Target, a PqqD family protein from Enterocloster: MQEEKEAKVVMLRNGENVSVSCWNVDLPGLAMMLGVFAGTVATEAIKRGMSVDDVKDAMLDIFLASTARLDERAVEEIINGNTVL

Starting antibody Fv, numbered sequentially along each chain: VH: EVQLQESGPSLVKPSQTLSLTCSVTGDSILFGVWSWIRKFPGNKLEYMGYILNPEIILYHPSLKSRISITRDTSKNQYYLQLNSVTTEDTATYYCASYLGDVWGAGTTVTVSS VL: DIVLTQSPATLSVTPGDSVSLSCRASQSVGSLLHWYQQKSHESPRLLIKYASTRASGIPSRFSGSGSGTDFTLSINSVETEDFGMYFCQQFSSGHITFGGGTKLEIK

Here is the predicted structure of the unmutated complex.
Amino acid sequence: MQEEKEAKVVMLRNGENVSVSCWNVDLPGLAMMLGVFAGTVATEAIKRGMSVDDVKDAMLDIFLASTARLDERAVEEIINGNTVL
Amino acid sequence: EVQLQESGPSLVKPSQTLSLTCSVTGDSILFGVWSWIRKFPGNKLEYMGYILNPEIILYHPSLKSRISITRDTSKNQYYLQLNSVTTEDTATYYCASYLGDVWGAGTTVTVSS
Amino acid sequence: DIVLTQSPATLSVTPGDSVSLSCRASQSVGSLLHWYQQKSHESPRLLIKYASTRASGIPSRFSGSGSGTDFTLSINSVETEDFGMYFCQQFSSGHITFGGGTKLEIK
């Protein structure tokens, strides 16, 4: 049966280590999940007393820092699958 | 209120390793991105790199062969190591948040025989 | 590397003048550009984030504009505490760079 299979993303944190496992994902689904997760993180930060502006700044910093390796040389290395600068 | 403070030697000999510590107070370094920046004589700024976590670190390409940025979350500190220094590494070194809204006071390091 | 060229290198003005400082990028950086002020013996201070958004606590006489390759920091009615160095910084790629700076000094 080729009908829908549930897409799943599991993140497991043990100390400073985080693993990510994905099943039946595609790019649109990952984008949707990313938006929902960002909202969850923002809500938790606000509950802990951060202002909305501070939460937005912190989350933008995390996003930009995490994606900086996508410069032209990093993209070639990501496509090749082995080395990140 | 988040505060950053650099510490380390003010004088380092050529070919040695420069090691600096940034102590962060007022918030945990776990939620943020943390940078090292230096200012050369002549008012030129260079972004040396940043750390989000041990798997997400960025270095200036010209420094990649000799720089290391690390952290110790139990001490709420992050660190700069710069190997094989020359007189051209003489600068004021700053720790700062990635956004740049919080900076340490800076520490001047002279590389001289 | 993306080169940021700031002009003029030095700008001499009288308090009360309004000024514009230029930052030109060698390739498009979108809106991923910050402006900093650094006074003598002080750490840099974030003025404008993302080309046009004032940072918290920055007086309204400071404003930023531009996108792509041409950016401007404007100061309406310069005050005596505004003299010092001004830097732009881009972060559109993995190669984060600063401009060479503009010195704002009293005429």

All structures and binding outcomes here are computed predictions, with no affinity measurements behind them.

## Heavy-chain 31 and 53

The first variant makes heavy-chain F31Y and N53T. Phe31 rests against the target's Met50, Ala58 and Ile62, while Asn53 has no stable contact. Computed binding goes down sharply. The complex cannot be modelled reliably, so contacts offer no explanation.

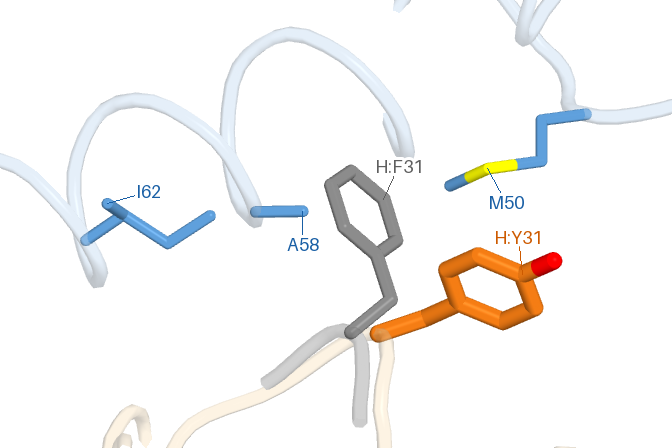
Heavy-chain F31Y beside Met50, Ala58 and Ile62, with the old side chain gray, the new one orange and target residues blue. Throughout, dashed lines are the polar contacts of just the one model drawn; the text goes by what most predictions agree on, which may be fewer bonds.

## Heavy-chain 50 and 98, light-chain 49 and 93

Heavy-chain Y50D and Y98T accompany light-chain K49R and S93N. On the target, Tyr50 hydrogen-bonds to the Ala65 backbone, Tyr98 covers Asp61 and Leu64, Lys49 pairs with Asp57, and Ser93 grazes Ala68. The result is a large predicted loss. The binding mode is uncertain, though removing two aromatic rings plausibly costs packing.

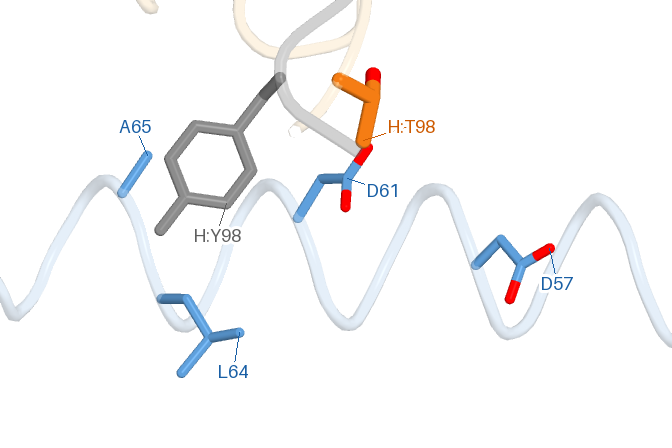
Heavy-chain Y98T near target Asp57, Asp61, Leu64 and Ala65, with the variant overlaid on the earlier pose.

## Heavy-chain 31, 53 and 54

Heavy-chain F31Y and N53T return with P54E, which replaces a proline brushing target Glu16. Predicted affinity decreases steeply. Again no trustworthy structure emerges, and adding the glutamate does not rescue the pair.

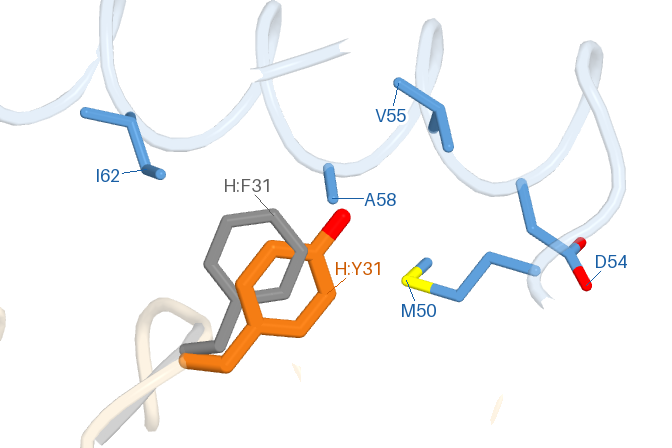
Heavy-chain F31Y among target Met50, Asp54, Val55, Ala58 and Ile62.

## Heavy-chain 58 and 99

Heavy-chain L58Q and L99F replace leucines lying against target Ala68 and Asp57, respectively. The combination is expected to hurt badly. With the docking uncertain, neither the added polarity nor the added bulk can be singled out.

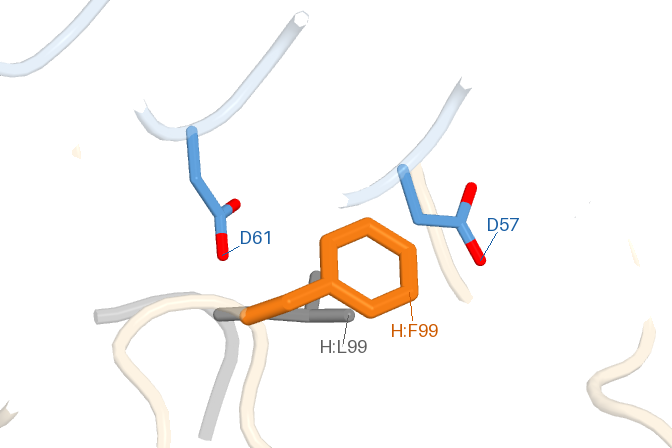
Heavy-chain L99F near target Asp57 and Asp61.

## Heavy-chain 50, 55 and 57

This variant carries heavy-chain Y50L, E55D and I57V. Tyr50 holds target Ala65, Glu55 makes a backbone hydrogen bond to target Arg69, and Ile57 has no lasting contact. Computed binding falls far below the starting design's. No dependable pose results, but leucine cannot supply the tyrosine's side-chain hydrogen bond, which may contribute.

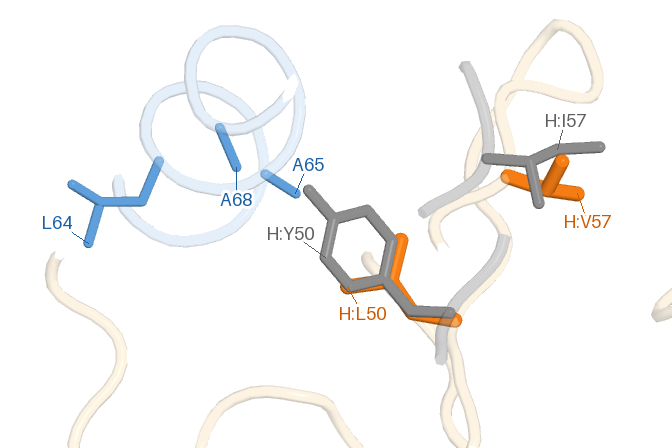
Heavy-chain Y50L and I57V near target Leu64, Ala65 and Ala68.

## Heavy-chain 31, 32, 54 and 101

Heavy-chain F31Y and P54E now come with G32L and D101R. Phe31 sits on the target's Met50 patch and Pro54 skims its Glu16, while Gly32 and Asp101 make no consistent contact. This is a predicted gain, and the variant becomes the current lead.

Leu32 reaches target Ile62, and Arg101 lies against target Asp57 and forms a salt bridge with Asp61. Heavy-chain Ile29 and Leu30 also gain packing, although Tyr31 only brushes target Met50. Swapping a negative charge for a positive one beside an acidic helix probably helps, but no substitution is tested alone.

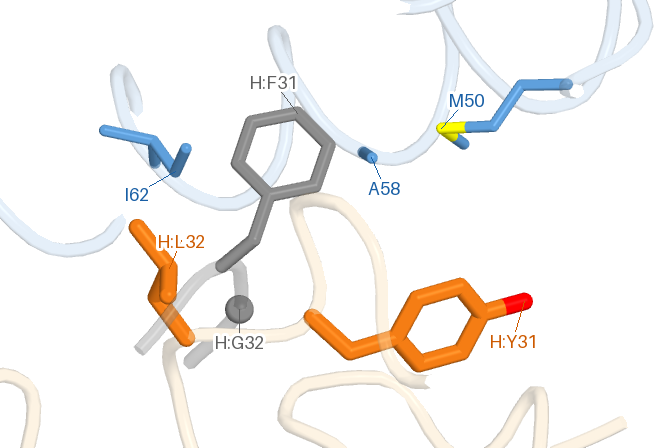
Heavy-chain F31Y and G32L beside target Met50, Ala58 and Ile62.

## Heavy-chain 52 and 58, light-chain 92

Heavy-chain L52S and L58H join light-chain S92G. Leu58 rests on target Ala68, while Leu52 and Ser92 lightly touch target Ser66 and Asp71. Predicted affinity decreases greatly from the current lead. None of the new residues holds a contact, and neighbouring backbone hydrogen bonds to target Arg69 and Asp71 disappear, suggesting that this edge of the interface loosens.

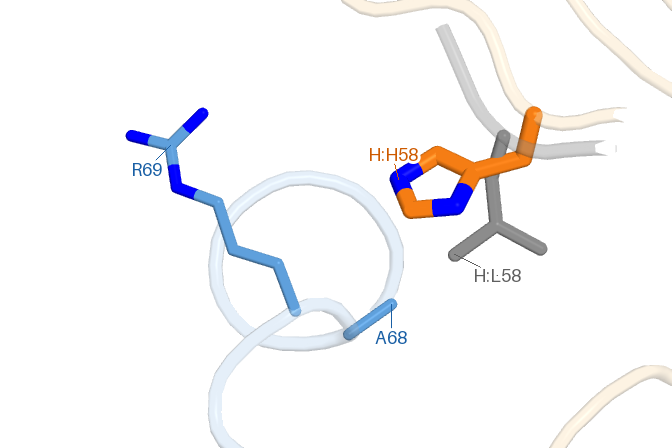
Heavy-chain L58H near target Ala68 and Arg69.

## Heavy-chain 30, 55 and 101

The substitutions are heavy-chain L30I, E55I and R101N. Leu30 nestles against target Ala45, Met50 and Ala58, Glu55 has no regular partner, and Arg101 pairs with target Asp61. A large predicted loss follows. The pose shifts, leaving Ile30 grazing target Arg13 and Asn101 without a salt bridge. Ile55 makes a backbone hydrogen bond to target Arg69, apparently too little to replace the lost packing and charge pairing.

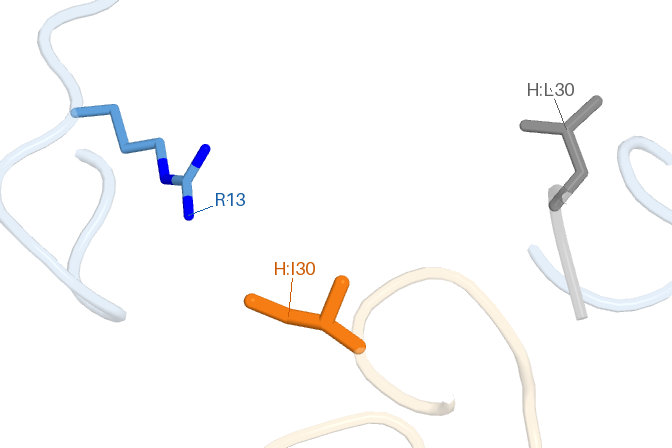
Heavy-chain L30I near target Arg13, with the old binder overlaid on the new pose.

## Heavy-chain 53 and 99

Heavy-chain N53T and L99K change residues with only glancing contacts, Asn53 to target Glu16 and Leu99 to target Asp61 and Leu64. Computed binding goes up, making this the current lead.

Lys99 forms salt bridges with target Asp57 and Asp61 and hydrogen-bonds to the Asp57 backbone. Heavy-chain Tyr31 also bonds to Asp57, while light-chain Lys49 lets go of it. Thr53 has no stable contact, so the likelier cause is lysine's fit between aspartates one helical turn apart.

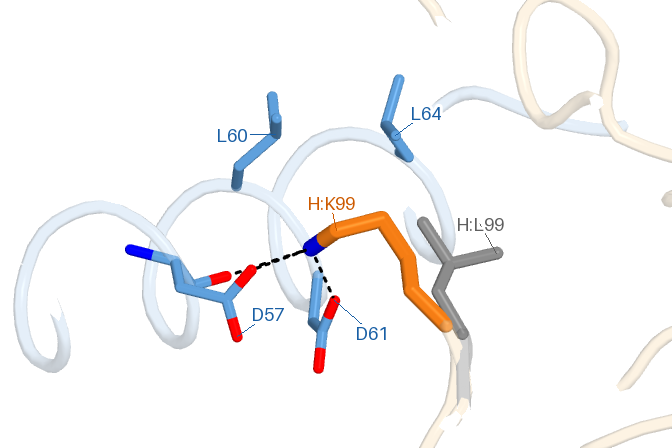
Heavy-chain L99K beside target Asp57, Leu60, Asp61 and Leu64.

## Heavy-chain 29 and 98, light-chain 91

Heavy-chain I29G and Y98F are combined with light-chain F91M. On the target, Ile29 contacts Ala45, Arg48 and Met50, Tyr98 covers Asp61, Leu64 and Ala65, and Phe91 skims Leu64. Predicted affinity increases, and all three substitutions enter the current lead.

Phe98 keeps the tyrosine's contacts, so the hydroxyl seems dispensable. Gly29 and Met91 contribute little directly, but heavy-chain Tyr31, Leu52 and Glu54 gain contacts with target Asp54, Ile62 and Glu16, respectively. Glycine may let the loops settle differently, although its effect is not isolated.

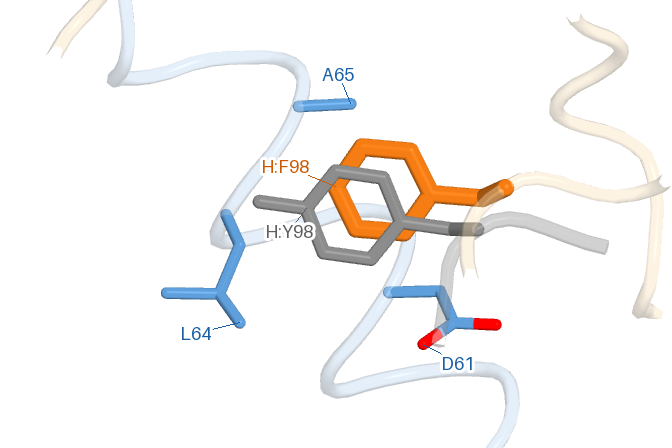
Heavy-chain Y98F against target Asp61, Leu64 and Ala65.

## Heavy-chain 50 and 58, light-chain 92

Heavy-chain Y50H and L58P come with light-chain S92G. Tyr50 bonds to the target's Ala65 backbone, Leu58 brushes its Ala68 and Glu72, and Ser92 brushes its Asp71. The set is expected to hurt considerably. His50 only grazes Ala65, perhaps too short to make the bond, and Pro58 and Gly92 lose touch with the target.

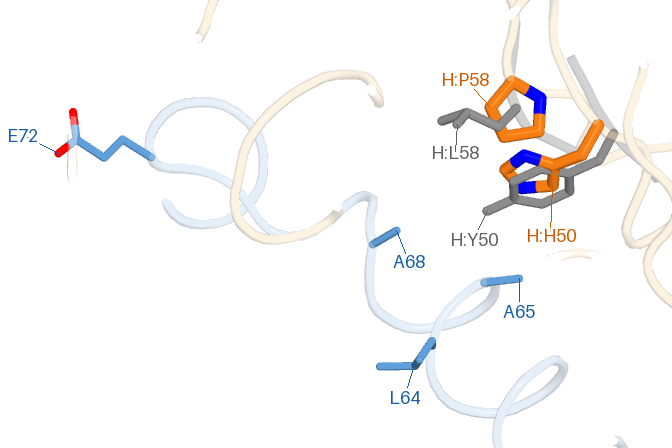
Heavy-chain Y50H and L58P near target Leu64, Ala65, Ala68 and Glu72.

## Heavy-chain 31, 54 and 55, light-chain 94

Heavy-chain Y31D, E54L and E55V accompany light-chain G94L. Tyr31 now lies along target Met50 and Ala58 and hydrogen-bonds to Asp54 and Asp57. Glu54 bonds backbone to backbone with target Glu16, Glu55 bonds to target Asn17 and Val18, and Gly94 skims the target near Ala68.

Computed binding drops sharply. Asp31 sits near the like-charged target Asp61, and the hydrogen bonds of all three heavy-chain residues vanish. These losses presumably outweigh Leu94's new packing against target Ala68, Arg69 and Glu72.

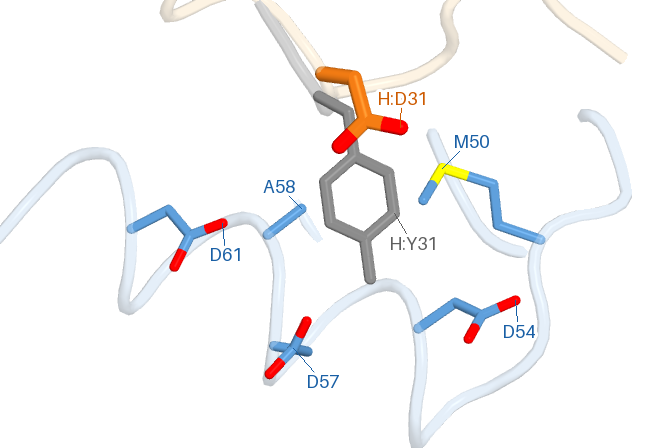
Heavy-chain Y31D near target Met50, Asp54, Asp57, Ala58 and Asp61.

## Heavy-chain 31, 53, 54 and 98

Here heavy-chain Y31D joins T53R, E54S and F98R. Tyr31 and Phe98 line the target's acidic helix, Glu54 holds its Glu16, and Thr53 grazes its Glu16 and Val18. The predicted loss is large.

Arg98 gains salt bridges to target Asp54 and Asp57 but leaves Leu64 and Ala65. Arg53 pairs with target Glu16 while approaching the like-charged Arg13. Asp31 disengages and Ser54 lacks the backbone bond. Extra salt bridges seemingly cannot offset these losses.

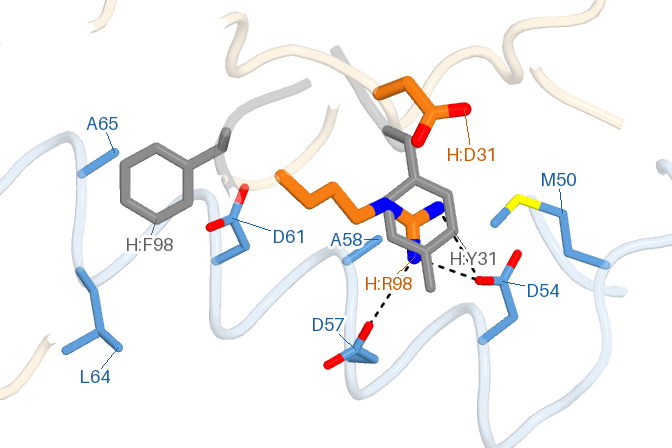
Heavy-chain F98R and Y31D near target Met50, Asp54, Asp57, Asp61 and Leu64.

## Heavy-chain 54 and 55

Heavy-chain E54D and E55D shorten the glutamates that contact target Glu16, Asn17 and Val18. Predicted affinity is essentially unchanged, and the current lead stays. Asp54 keeps the backbone bond to Glu16, and Asp55 keeps the bond to Asn17 but releases Val18, suggesting that the Val18 contacts matter little.

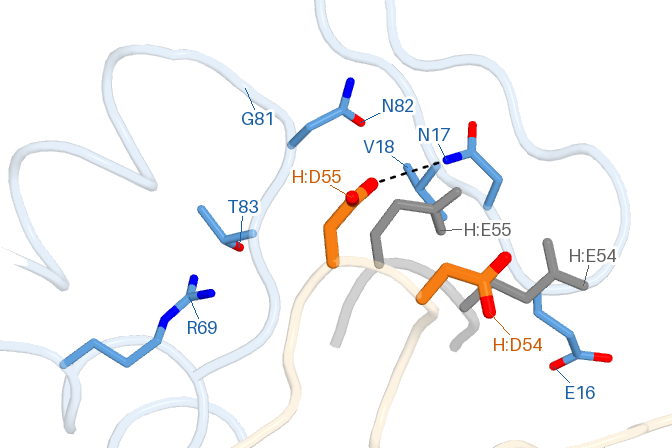
Heavy-chain E54D and E55D near target Glu16, Asn17, Val18 and Arg69.

## Heavy-chain 31, 53 and 101, light-chain 32

Heavy-chain Y31G, T53L and R101W are made with light-chain L32V. On the target, Tyr31 spans Met50 to Ala58, Thr53 grazes Glu16 and Val18, Arg101 now pairs with Asp54, and Leu32 rests on Leu64. Computed binding goes down heavily. Leu53 gains packing against Val18, but Gly31 and Val32 keep only faint contacts and Trp101 none. Losing both the tyrosine and the salt bridge is a likely cause.

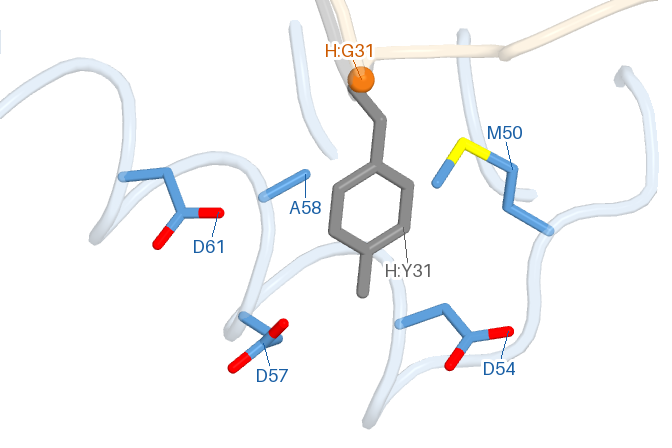
Heavy-chain Y31G near target Met50, Asp54, Asp57, Ala58 and Asp61.

## Heavy-chain 31, 50, 52 and 53

This variant makes heavy-chain Y31W, Y50A, L52Y and T53S. On the target, Tyr31 bonds to Asp54 and Asp57, Tyr50 holds Ala65, Leu52 meets Ile62, and Thr53 skims Glu16 and Val18. The outcome is a clear predicted loss, though milder than the other losses.

Trp31 keeps most of the packing and the Asp57 bond, and Tyr52 spreads over target Ile62, Ala65 and Ser66, which may cushion the fall. Ala50 and Ser53 make no stable contact, and the heavy-chain 54 and 55 bonds to target Glu16 and Asn17 are lost.

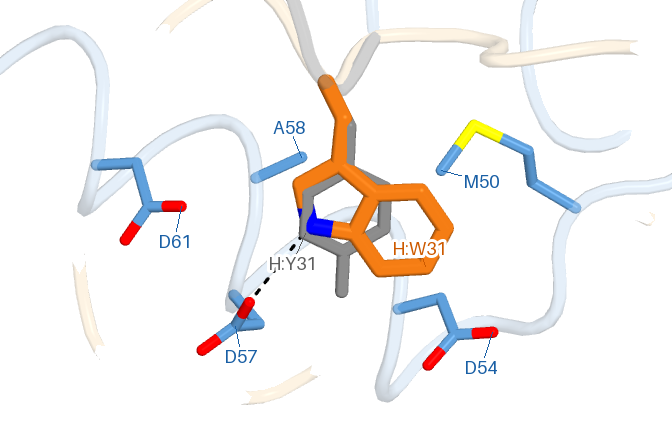
Heavy-chain Y31W beside target Met50, Asp54, Asp57, Ala58 and Asp61.

## The overall lead and what the target favors

The best design carries heavy-chain I29G, F31Y, G32L, N53T, P54E, Y98F, L99K and D101R, plus light-chain F91M. Its interface is modelled confidently, and its predicted binding is far stronger than the starting design's.

Its sequence is: VH: EVQLQESGPSLVKPSQTLSLTCSVTGDSGLYLVWSWIRKFPGNKLEYMGYILTEEIILYHPSLKSRISITRDTSKNQYYLQLNSVTTEDTATYYCASFKGRVWGAGTTVTVSS VL: DIVLTQSPATLSVTPGDSVSLSCRASQSVGSLLHWYQQKSHESPRLLIKYASTRASGIPSRFSGSGSGTDFTLSINSVETEDFGMYFCQQMSSGHITFGGGTKLEIK

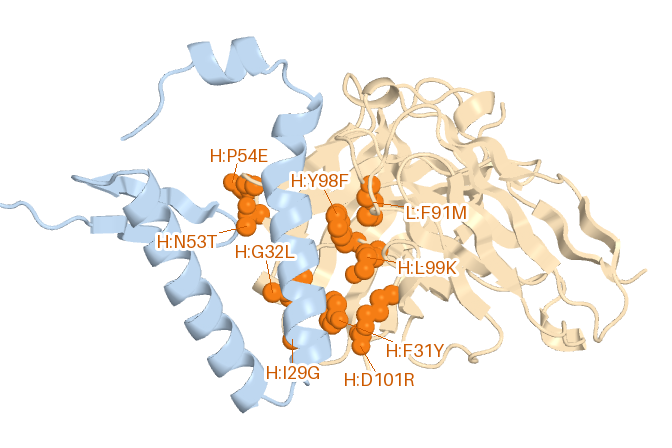
The final complex, with the target pale blue, the binder pale orange and side chains that differ from the start as orange spheres.

The predictions favor positive charge facing the target's Asp54, Asp57 and Asp61, supplied by heavy-chain Lys99 and Arg101 and light-chain Lys49. They also favor aromatic rings along that helix: heavy-chain Tyr31 for packing and hydrogen bonds, Phe98 over target Leu64 and Ala65, and Tyr50 for the Ala65 backbone. Tyr31 appears to depend on context, since the early variants introducing it fare poorly.

Nonpolar side chains suit the surrounding surface, with heavy-chain Leu30 in the target patch of Val41, Ala45, Met50 and Met59, heavy-chain Val33 and Leu52 on Ile62, and light-chain Leu32 and Tyr50 on Leu64. Either glutamate or aspartate serves at heavy-chain 54 and 55, beside target Glu16 and Asn17.

The predictions argue against aspartate or glycine at heavy-chain 31, replacing heavy-chain Tyr50 or Leu58, removing the ring at heavy-chain 98, and neutralizing heavy-chain Arg101. Each is tested only alongside other substitutions, so its individual cost remains an inference.